The target is the small ribosomal subunit protein bS20 from an Acidobacteriota bacterium. The site engaged by this antibody Fv is mostly helical and rich in arginine, with a small hydrophobic patch among the charges.

Target sequence: MPNVKSAEKRMRQNVRRRSNNRRRRSEMRTEIKRFRQLLSDKKVDDARDVLKGVYSVIDRTAQHGVIHSNTAARYKSRLAKHLNESAS

Starting antibody: VH: EVQLVQSGAEVKKPGASVKVSCKASGYTFTSNDMHWVRQAPGQGLEWIGGINPSNGDAFYRRKFQGRVTMTADTSTSTVYMELSSLRSEDTAVYYCAREDFIYPGVLDYWGQGTLVTVSS VL: DVQVTQSPSSLSASVGDRVTITCRSSQSVDYSNGDRGLSWYLHKPGKAPQLLIYEIDGLASGVPDRFSGSGSGTDFTLTISSLQPEDFATYYCQQHYGRSITFGQGTKVEIK

Modelled complex:
């Protein structure tokens, strides 16, 4: 069996996977950045309101294997800590 | 806003020690690791090590192991880096730099730098 | 230690040019835990370094979008799509692995 066909299939799958991973990572970064901007603008209540949605994006990113489950847990924990430190 | 303000320039002789301070403000001091990076004249940036100020856990580049000590004082929100047995090669600008709250290894805010000159 | 090597060491370019700086690391920065340990910094004489790009291709807050990062595995690129006079500086790539950090040797960009 020629290895050339199997290598070509793996290459096409890798290109698509990297493109999907980049898109999903970018979407997650955008939501994290939105949350951090709200805290920077001292809009703590608005940040609190969007936090569950940010968790959802982080969890979906991990479910698709773009980030490790431990990374997702760390990001969520850090975001919650950041919110708590910004609230009086 | 986040600010890292370092102590002033130092002139030292070979064999001495130097202790540089970095006072943090504008964020929760214990939330972020703090790193030290230096630049010798005509050279690039060189990482020295870092510290977790919440528990004082310090970690050093192997090259500096045994000559560097990093400490944190949470009551003053200040990190210190002490370099001993100074040589002329240690002449450099020393920067403190904060690690990002979310992304490890990413240095998002830097101090103004402290020039340390080692000469006979 | 993970080594990172930049090229070129220096370059001269005109305002409006597209500038490309490359960085090669001695091991992949796409770690199994999902961390992507490659960042880019700008450094001007007498000033503190400034974060430009995190995790290969993430644009840091306040950084103009003419800056972009790309690459995978061991080969990475910083691109300035249209060079501006304020972009005259030395650029550093930086990798991290665990708690350890290594900088490239720098690329000095001079504006003609």
């Amino acid at each position: 069996m020629p290895n050339v066909k199997s290598a070509e299939k793996r290459m096409r799958q890798n290109v698509r996977r990297r493109s999907n991973n980049r898109r999903r990572r970018s979407e997650m970064r955008t939501e994290i950045k939105r949350f951090r901007q709200l805290l920077s603008d001292k809009k703590v209540d608005d940040a609190r309101d969007v936090l569950k949605g940010v968790y959802s994006v982080i969890d979906r990113t991990a479910q698709h294997g773009v980030i490790h489950s431990n990374t997702a847990a760390r990001y969520k924990s850090r975001l919650a800590k950041h919110l708590n430190e910004s609230a009086s | 806003e986040v600010q890292l303000v370092q102590s002033g320039a130092e002139v030292k002789k070979p064999g001495a020690s130097v202790k540089v301070s970095c006072k943090a403000s504008g964020y929760t001091f214990t939330s972020n690791d703090m790193h030290w990076v230096r630049q010798a004249p005509g050279q690039g940036l060189e990482w020295i090590g870092g510290i977790n100020p919440s528990n004082g856990d310090a970690f050093y580049r192997r090259k500096f192991q045994g000559r560097v000590t990093m400490t944190a004082d949470t009551s003053t929100s200040t990190v210190y880096m002490e370099l001993s047995s100074l040589r002329s090669e240690d002449t450099a600008v020393y920067y403190c730099a904060r690690e990002d709250f979310i992304y490890p290894g990413v240095l998002d805010y830097w101090g103004q730098g402290t020039l340390v000159t080692v000469s006979s | 230690d993970v080594q990172v090597t930049q090229s070129p060491s220096s370059l001269s370019a005109s305002v409006g040019d597209r500038v490309t700086i490359t960085c090669r690391s001695s091991q992949s920065v796409d770690y199994s835990n999902g961390d992507r340990g490659l960042s880019w910094y700008l450094h001007k004489p007498g000033k503190a370094p400034q974060l430009l790009i995190y995790e290969i291709d993430g644009l840091a807050s306040g950084v103009p979008d003419r800056f972009s990062g790309s690459g995978s595995g061991t080969d990475f690129t910083l691109t300035i799509s249209s060079l501006q006079p304020e972009d005259f500086a030395t650029y550093y790539c930086q990798q991290h692995y665990g708690r350890s950090i290594t900088f490239g040797q720098g690329t000095k960009v001079e504006i003609k």

All structures and binding changes described here are a computational model's predictions, not observations. Antibody residues are marked HC (heavy chain) or LC (light chain), and unmarked residues belong to the target. Numbering is sequential along each chain and follows no antibody scheme. Each step modifies the reference, the best design so far, which is initially the starting antibody.

## Step 1: HC F101L, LC D57M

HC Phe101, in CDR-H3, rests against Arg78, Lys81 and His82, while LC Asp57, in CDR-L2, forms a salt bridge with Arg29. Replacing them with leucine and methionine is strongly disfavored by the calculation. No reliable pose emerges. Reduced packing and the lost charge are both plausible causes.

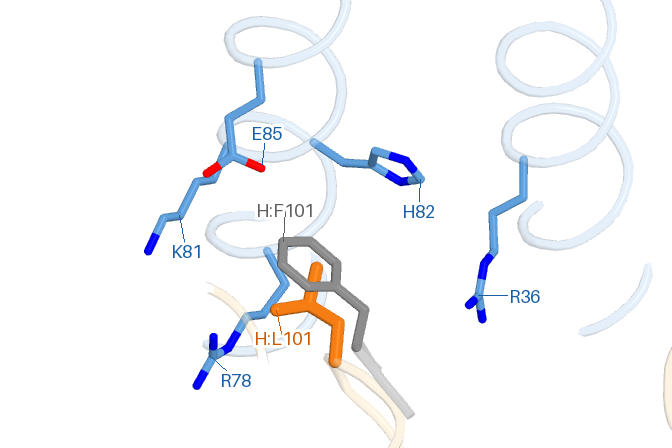
HC F101L is overlaid on the reference pose near Arg78, Lys81 and His82, with the old side chain gray, the new one orange and target residues blue. The close-ups each come from a single predicted structure, whose polar contacts are dashed; a bond that most other predictions lack is treated as absent in the text.

## Step 2: HC I102D, LC L59D

Aspartates replace HC Ile102, which nestles against Tyr75, Arg78 and Leu79, and LC Leu59, which has a backbone hydrogen bond with Lys33. Predicted affinity falls sharply, and the model cannot place the antibody with confidence. Burying a charge in a hydrophobic patch is probably costly, even on a basic target.

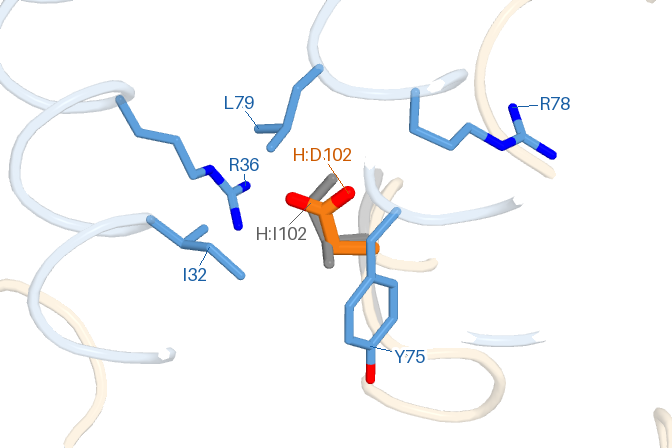
HC I102D is overlaid on the reference pose beside Tyr75, Arg78 and Leu79.

## Step 3: HC I102Q, LC Y54Q

Glutamine replaces both HC Ile102, in that same patch, and the framework residue LC Tyr54, which lies against Arg29. The modelled interaction gets much weaker, with no dependable structure. Even a neutral polar group may suit the patch poorly, although losing the tyrosine could also be responsible.

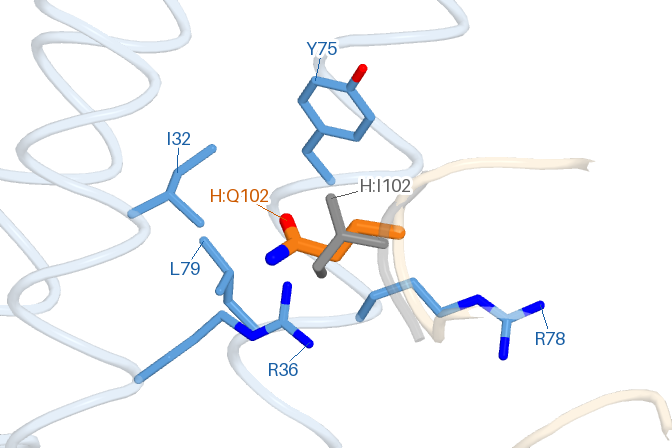
HC I102Q appears on the reference pose among Ile32, Tyr75 and Leu79.

## Step 4: HC I102E, LC G58E

Glutamates go in at HC Ile102, beside Tyr75 and Leu79, and at LC Gly58, which only grazes Arg29. The pair is predicted to destabilize the complex severely. The binding geometry is unresolved, but the result again fits a preference for nonpolar packing at HC position 102.

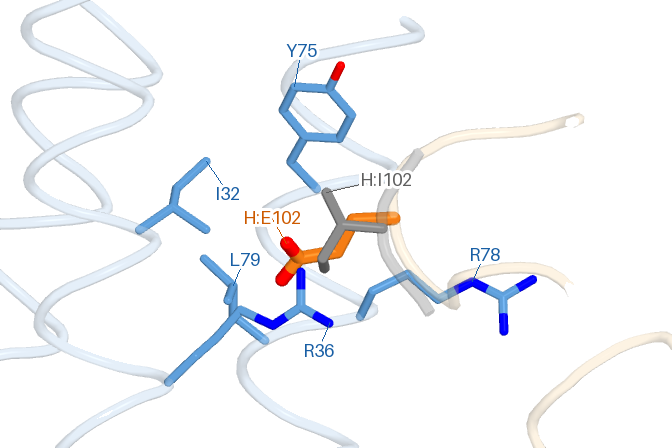
HC I102E is superimposed on the reference pose near Arg36, Tyr75 and Leu79.

## Step 5: HC F101D, LC L59R

Aspartate replaces the HC Phe101 ring beside Arg78, Lys81 and His82, and arginine replaces LC Leu59, the backbone partner of Lys33. The calculation heavily disfavors this variant and offers no trustworthy pose. Lost packing or added positive charge near a basic surface could explain it. The starting antibody remains the reference.

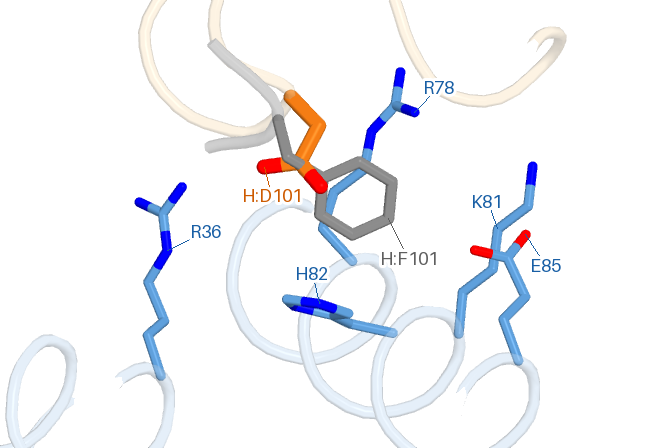
HC F101D is shown on the reference pose with Arg78, Lys81 and His82.

## Step 6: HC S31H

HC Ser31, in CDR-H1, has a hydrogen bond with Glu85 and a backbone hydrogen bond with Arg78. With histidine here, predicted affinity rises, and the variant becomes the reference.

HC His31 keeps a hydrogen bond to Glu85 and leans against both Lys81 and Glu85. Arg78 now makes a backbone hydrogen bond with HC Phe101, while HC Thr28 loses contact with Glu85. The gain belongs to this single replacement and probably reflects the ring's larger packing surface.

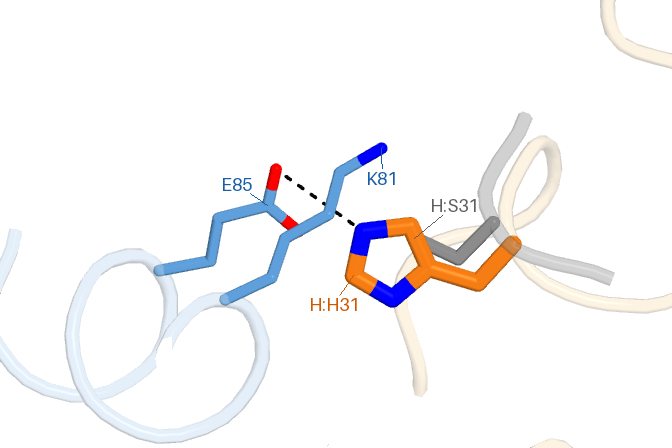
HC S31H is shown with Lys81 and Glu85.

## Step 7: LC N33Q, LC D57A

LC Asn33, in CDR-L1, makes backbone hydrogen bonds with His68 and Thr71, and LC Asp57 pairs with Arg29. When they become glutamine and alanine, the modelled interaction gets far weaker. No convincing pose is found. As in step 1, the carboxylate facing Arg29 is gone, which makes its loss a reasonable suspect.

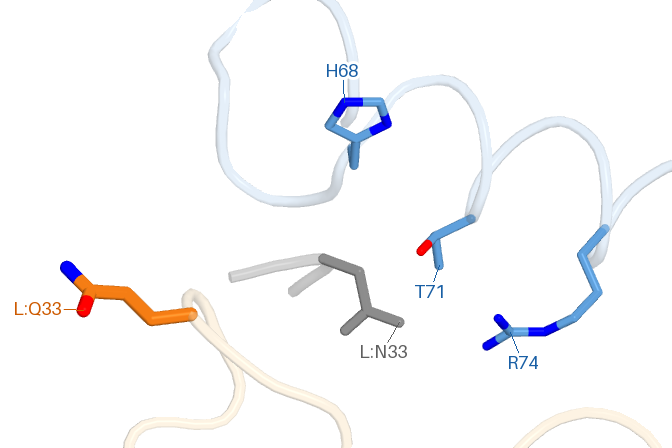
LC N33Q is overlaid on the reference pose near His68, Thr71 and Arg74.

## Step 8: HC P104D, LC N33K

HC Pro104 only brushes Arg74, while LC Asn33 has its backbone bonds with His68 and Thr71. Replacing them with aspartate and lysine is predicted to stabilize the complex, and both changes are carried forward.

HC Asp104 forms a salt bridge with Arg78, whose backbone hydrogen bond moves from HC Phe101 to HC Ile102. LC Lys33 hardly engages the target, and LC Glu55 loses its salt bridge with Arg29. The new aspartate is thus the likelier source of the gain, though it is not tested alone.

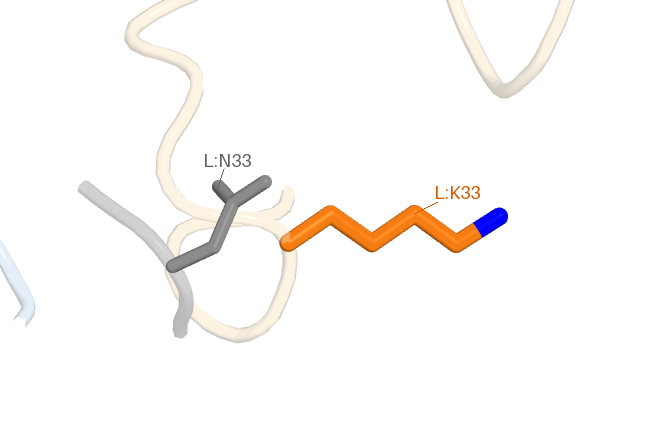
LC N33K is shown with the old antibody laid onto the new pose and no target residue near enough to draw.

## Step 9: HC Y103E, LC D57Y

Glutamate replaces HC Tyr103, which sits against Tyr75, and tyrosine replaces LC Asp57, now paired with Arg25 and Arg29. Predicted affinity falls steeply.

The antibody shifts: HC Glu103 takes over those arginines, and LC Tyr57 contacts Arg18 and Arg22. HC Asp100 trades Arg36 for Arg29, and HC His31 lets go of Glu85. The new salt bridges apparently cannot compensate for disrupting the original arrangement.

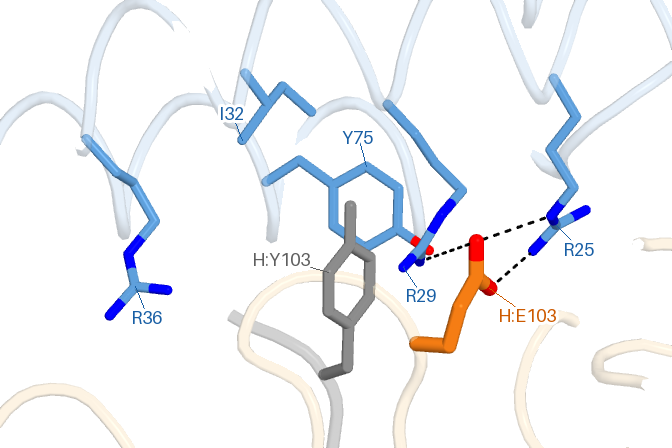
HC Y103E is shown with Arg25, Arg29 and Tyr75.

## Step 10: HC H31S, HC F101R

HC His31, which touches and hydrogen-bonds to Glu85, reverts to serine. HC Phe101, resting on Arg78 and His82, becomes arginine. This combination is favored by the calculation and becomes the reference.

HC Arg101 retains packing against His82 and forms a salt bridge with Glu85, which HC Ser31 scarcely reaches. HC Asp104 gains a bridge to Arg74, and a close approach of like charges between LC Arg36 and the target's Arg25 disappears. Arginine probably fits because its long chain supplies packing while its tip reaches an acidic spot in a basic site.

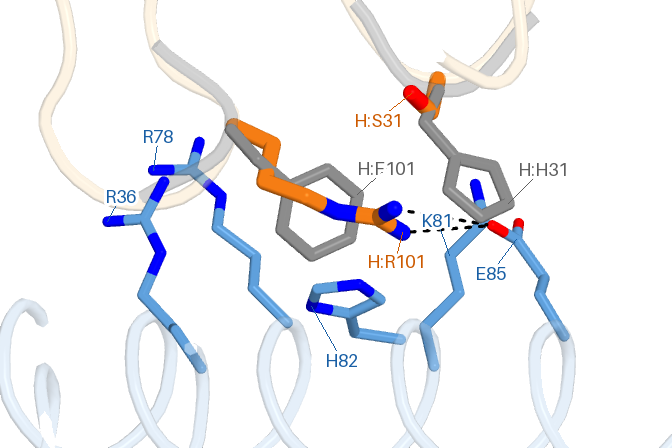
HC F101R and HC H31S are shown with Arg78, His82 and Glu85.

## Step 11: HC R101D, LC G58A

Aspartate reverses the charge of HC Arg101, the partner of His82 and Glu85, and alanine adds a methyl group to LC Gly58, at the fringe of Arg29. The modelled interaction gets weaker.

HC Asp101 bridges to Arg36 and hydrogen-bonds to His82, and LC Ala58 meets Arg29. However, the salt bridge to Glu85 is lost, as is the one between HC Asp104 and Arg74. These losses seem to outweigh the additions.

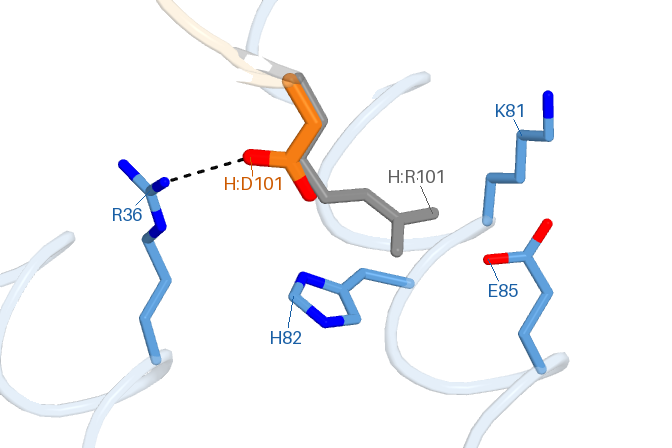
HC R101D is shown with Arg36, His82 and Glu85.

## Step 12: HC Y103P, LC K33I

Proline replaces HC Tyr103 against Tyr75, and isoleucine replaces LC Lys33, which just skims His68. The pair is predicted to destabilize the complex greatly.

Neither new residue makes much contact, and HC Ile102 loses its hold on Arg36 and Arg78 while picking up Ile32. Proline removes the aromatic surface and restricts the backbone, so it may also distort CDR-H3.

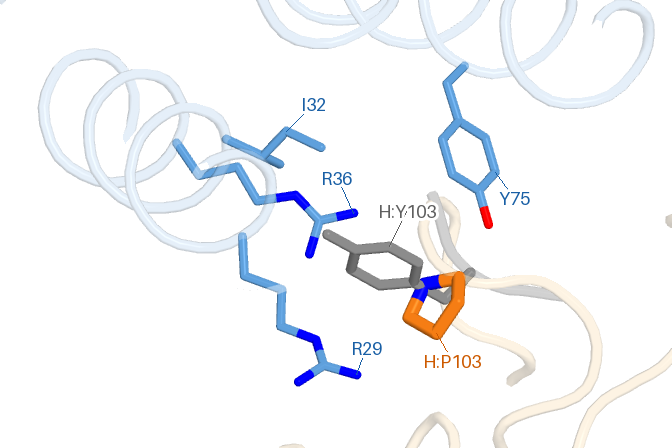
HC Y103P is shown with Ile32, Arg36 and Tyr75.

## Step 13: HC D100Y

HC Asp100 forms a salt bridge with Arg36. With tyrosine as the only replacement, predicted affinity falls a long way.

HC Tyr100 lies against Arg36 and hydrogen-bonds to it, but HC Ile102 loses contact with that arginine, and LC Gly34 loses a backbone hydrogen bond with Arg74. A bulky neutral group appears to be a poor substitute for a compact negative charge.

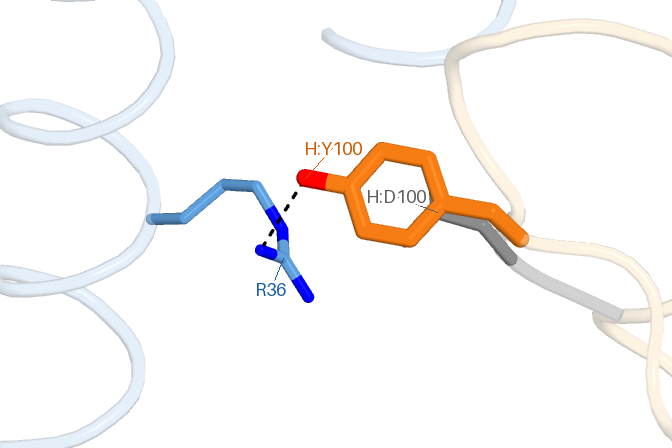
HC D100Y is shown with Arg36.

## Step 14: HC D104Y, LC S32L

Tyrosine replaces HC Asp104, which bridges Arg74 and Arg78, and leucine replaces LC Ser32, in marginal contact with His68. The result is strongly disfavored by the calculation. Without a reliable pose the cause is uncertain, but losing those salt bridges is the simplest explanation.

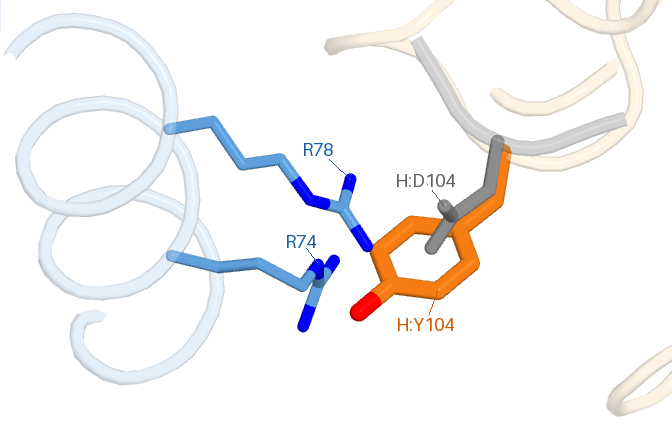
HC D104Y is overlaid on the reference pose with Arg74 and Arg78.

## Step 15: HC R101T, LC K33Q

HC Arg101, contacting His82 and Glu85, becomes threonine, and LC Lys33, at the edge of His68, becomes glutamine. Predicted affinity falls.

Both new residues make only glancing contacts. HC Ser31 gains a hydrogen bond to Glu85 and LC Glu55 one to Tyr75, but these probably cannot make up for the arginine's reach and charge.

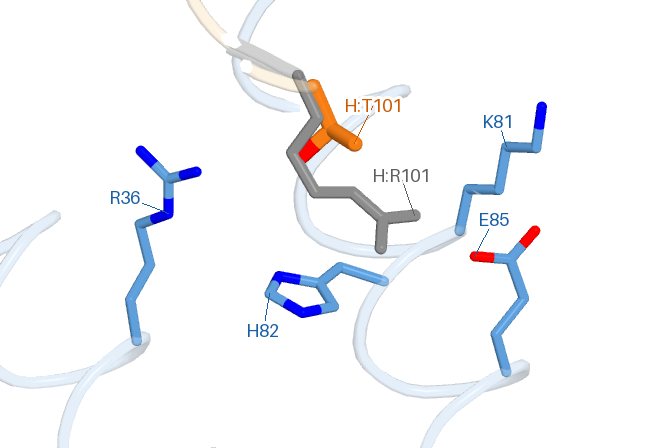
HC R101T is shown with Arg36, His82 and Glu85.

## The design and its interface

The best design is the reference from step 10, with predicted affinity far above that of the start. It carries HC F101R, HC P104D and LC N33K, with HC position 31 back at serine.

Final antibody: VH: EVQLVQSGAEVKKPGASVKVSCKASGYTFTSNDMHWVRQAPGQGLEWIGGINPSNGDAFYRRKFQGRVTMTADTSTSTVYMELSSLRSEDTAVYYCAREDRIYDGVLDYWGQGTLVTVSS VL: DVQVTQSPSSLSASVGDRVTITCRSSQSVDYSKGDRGLSWYLHKPGKAPQLLIYEIDGLASGVPDRFSGSGSGTDFTLTISSLQPEDFATYYCQQHYGRSITFGQGTKVEIK

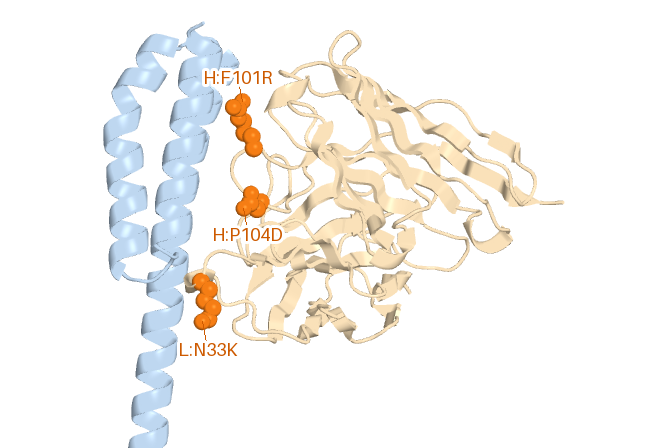
The final complex shows the target in pale blue, the antibody in pale orange and the side chains that differ from the start as orange spheres.

The predictions favor compact acidic side chains facing the target's arginines: HC Asp100 at Arg36, HC Asp104 at Arg74 and Arg78, and LC Asp57 at Arg22, Arg25 and Arg29. At HC position 101 they favor a long, positive side chain that lies along His82 and reaches Glu85. Further packing comes from nonpolar HC Ile102 against Tyr75 and Leu79, aromatic HC Tyr103 against Tyr75, and LC Tyr54 against Arg29. LC Lys33 makes little contact and may simply be a passenger.

Most of these preferences are inferred from paired replacements, with HC Asp100 the most directly supported. Within that limit, the predictions argue against removing these aspartates, shortening HC residue 101, making HC residue 102 polar or taking the ring from HC residue 103. Negative charge appears to help where it meets an arginine without displacing existing packing.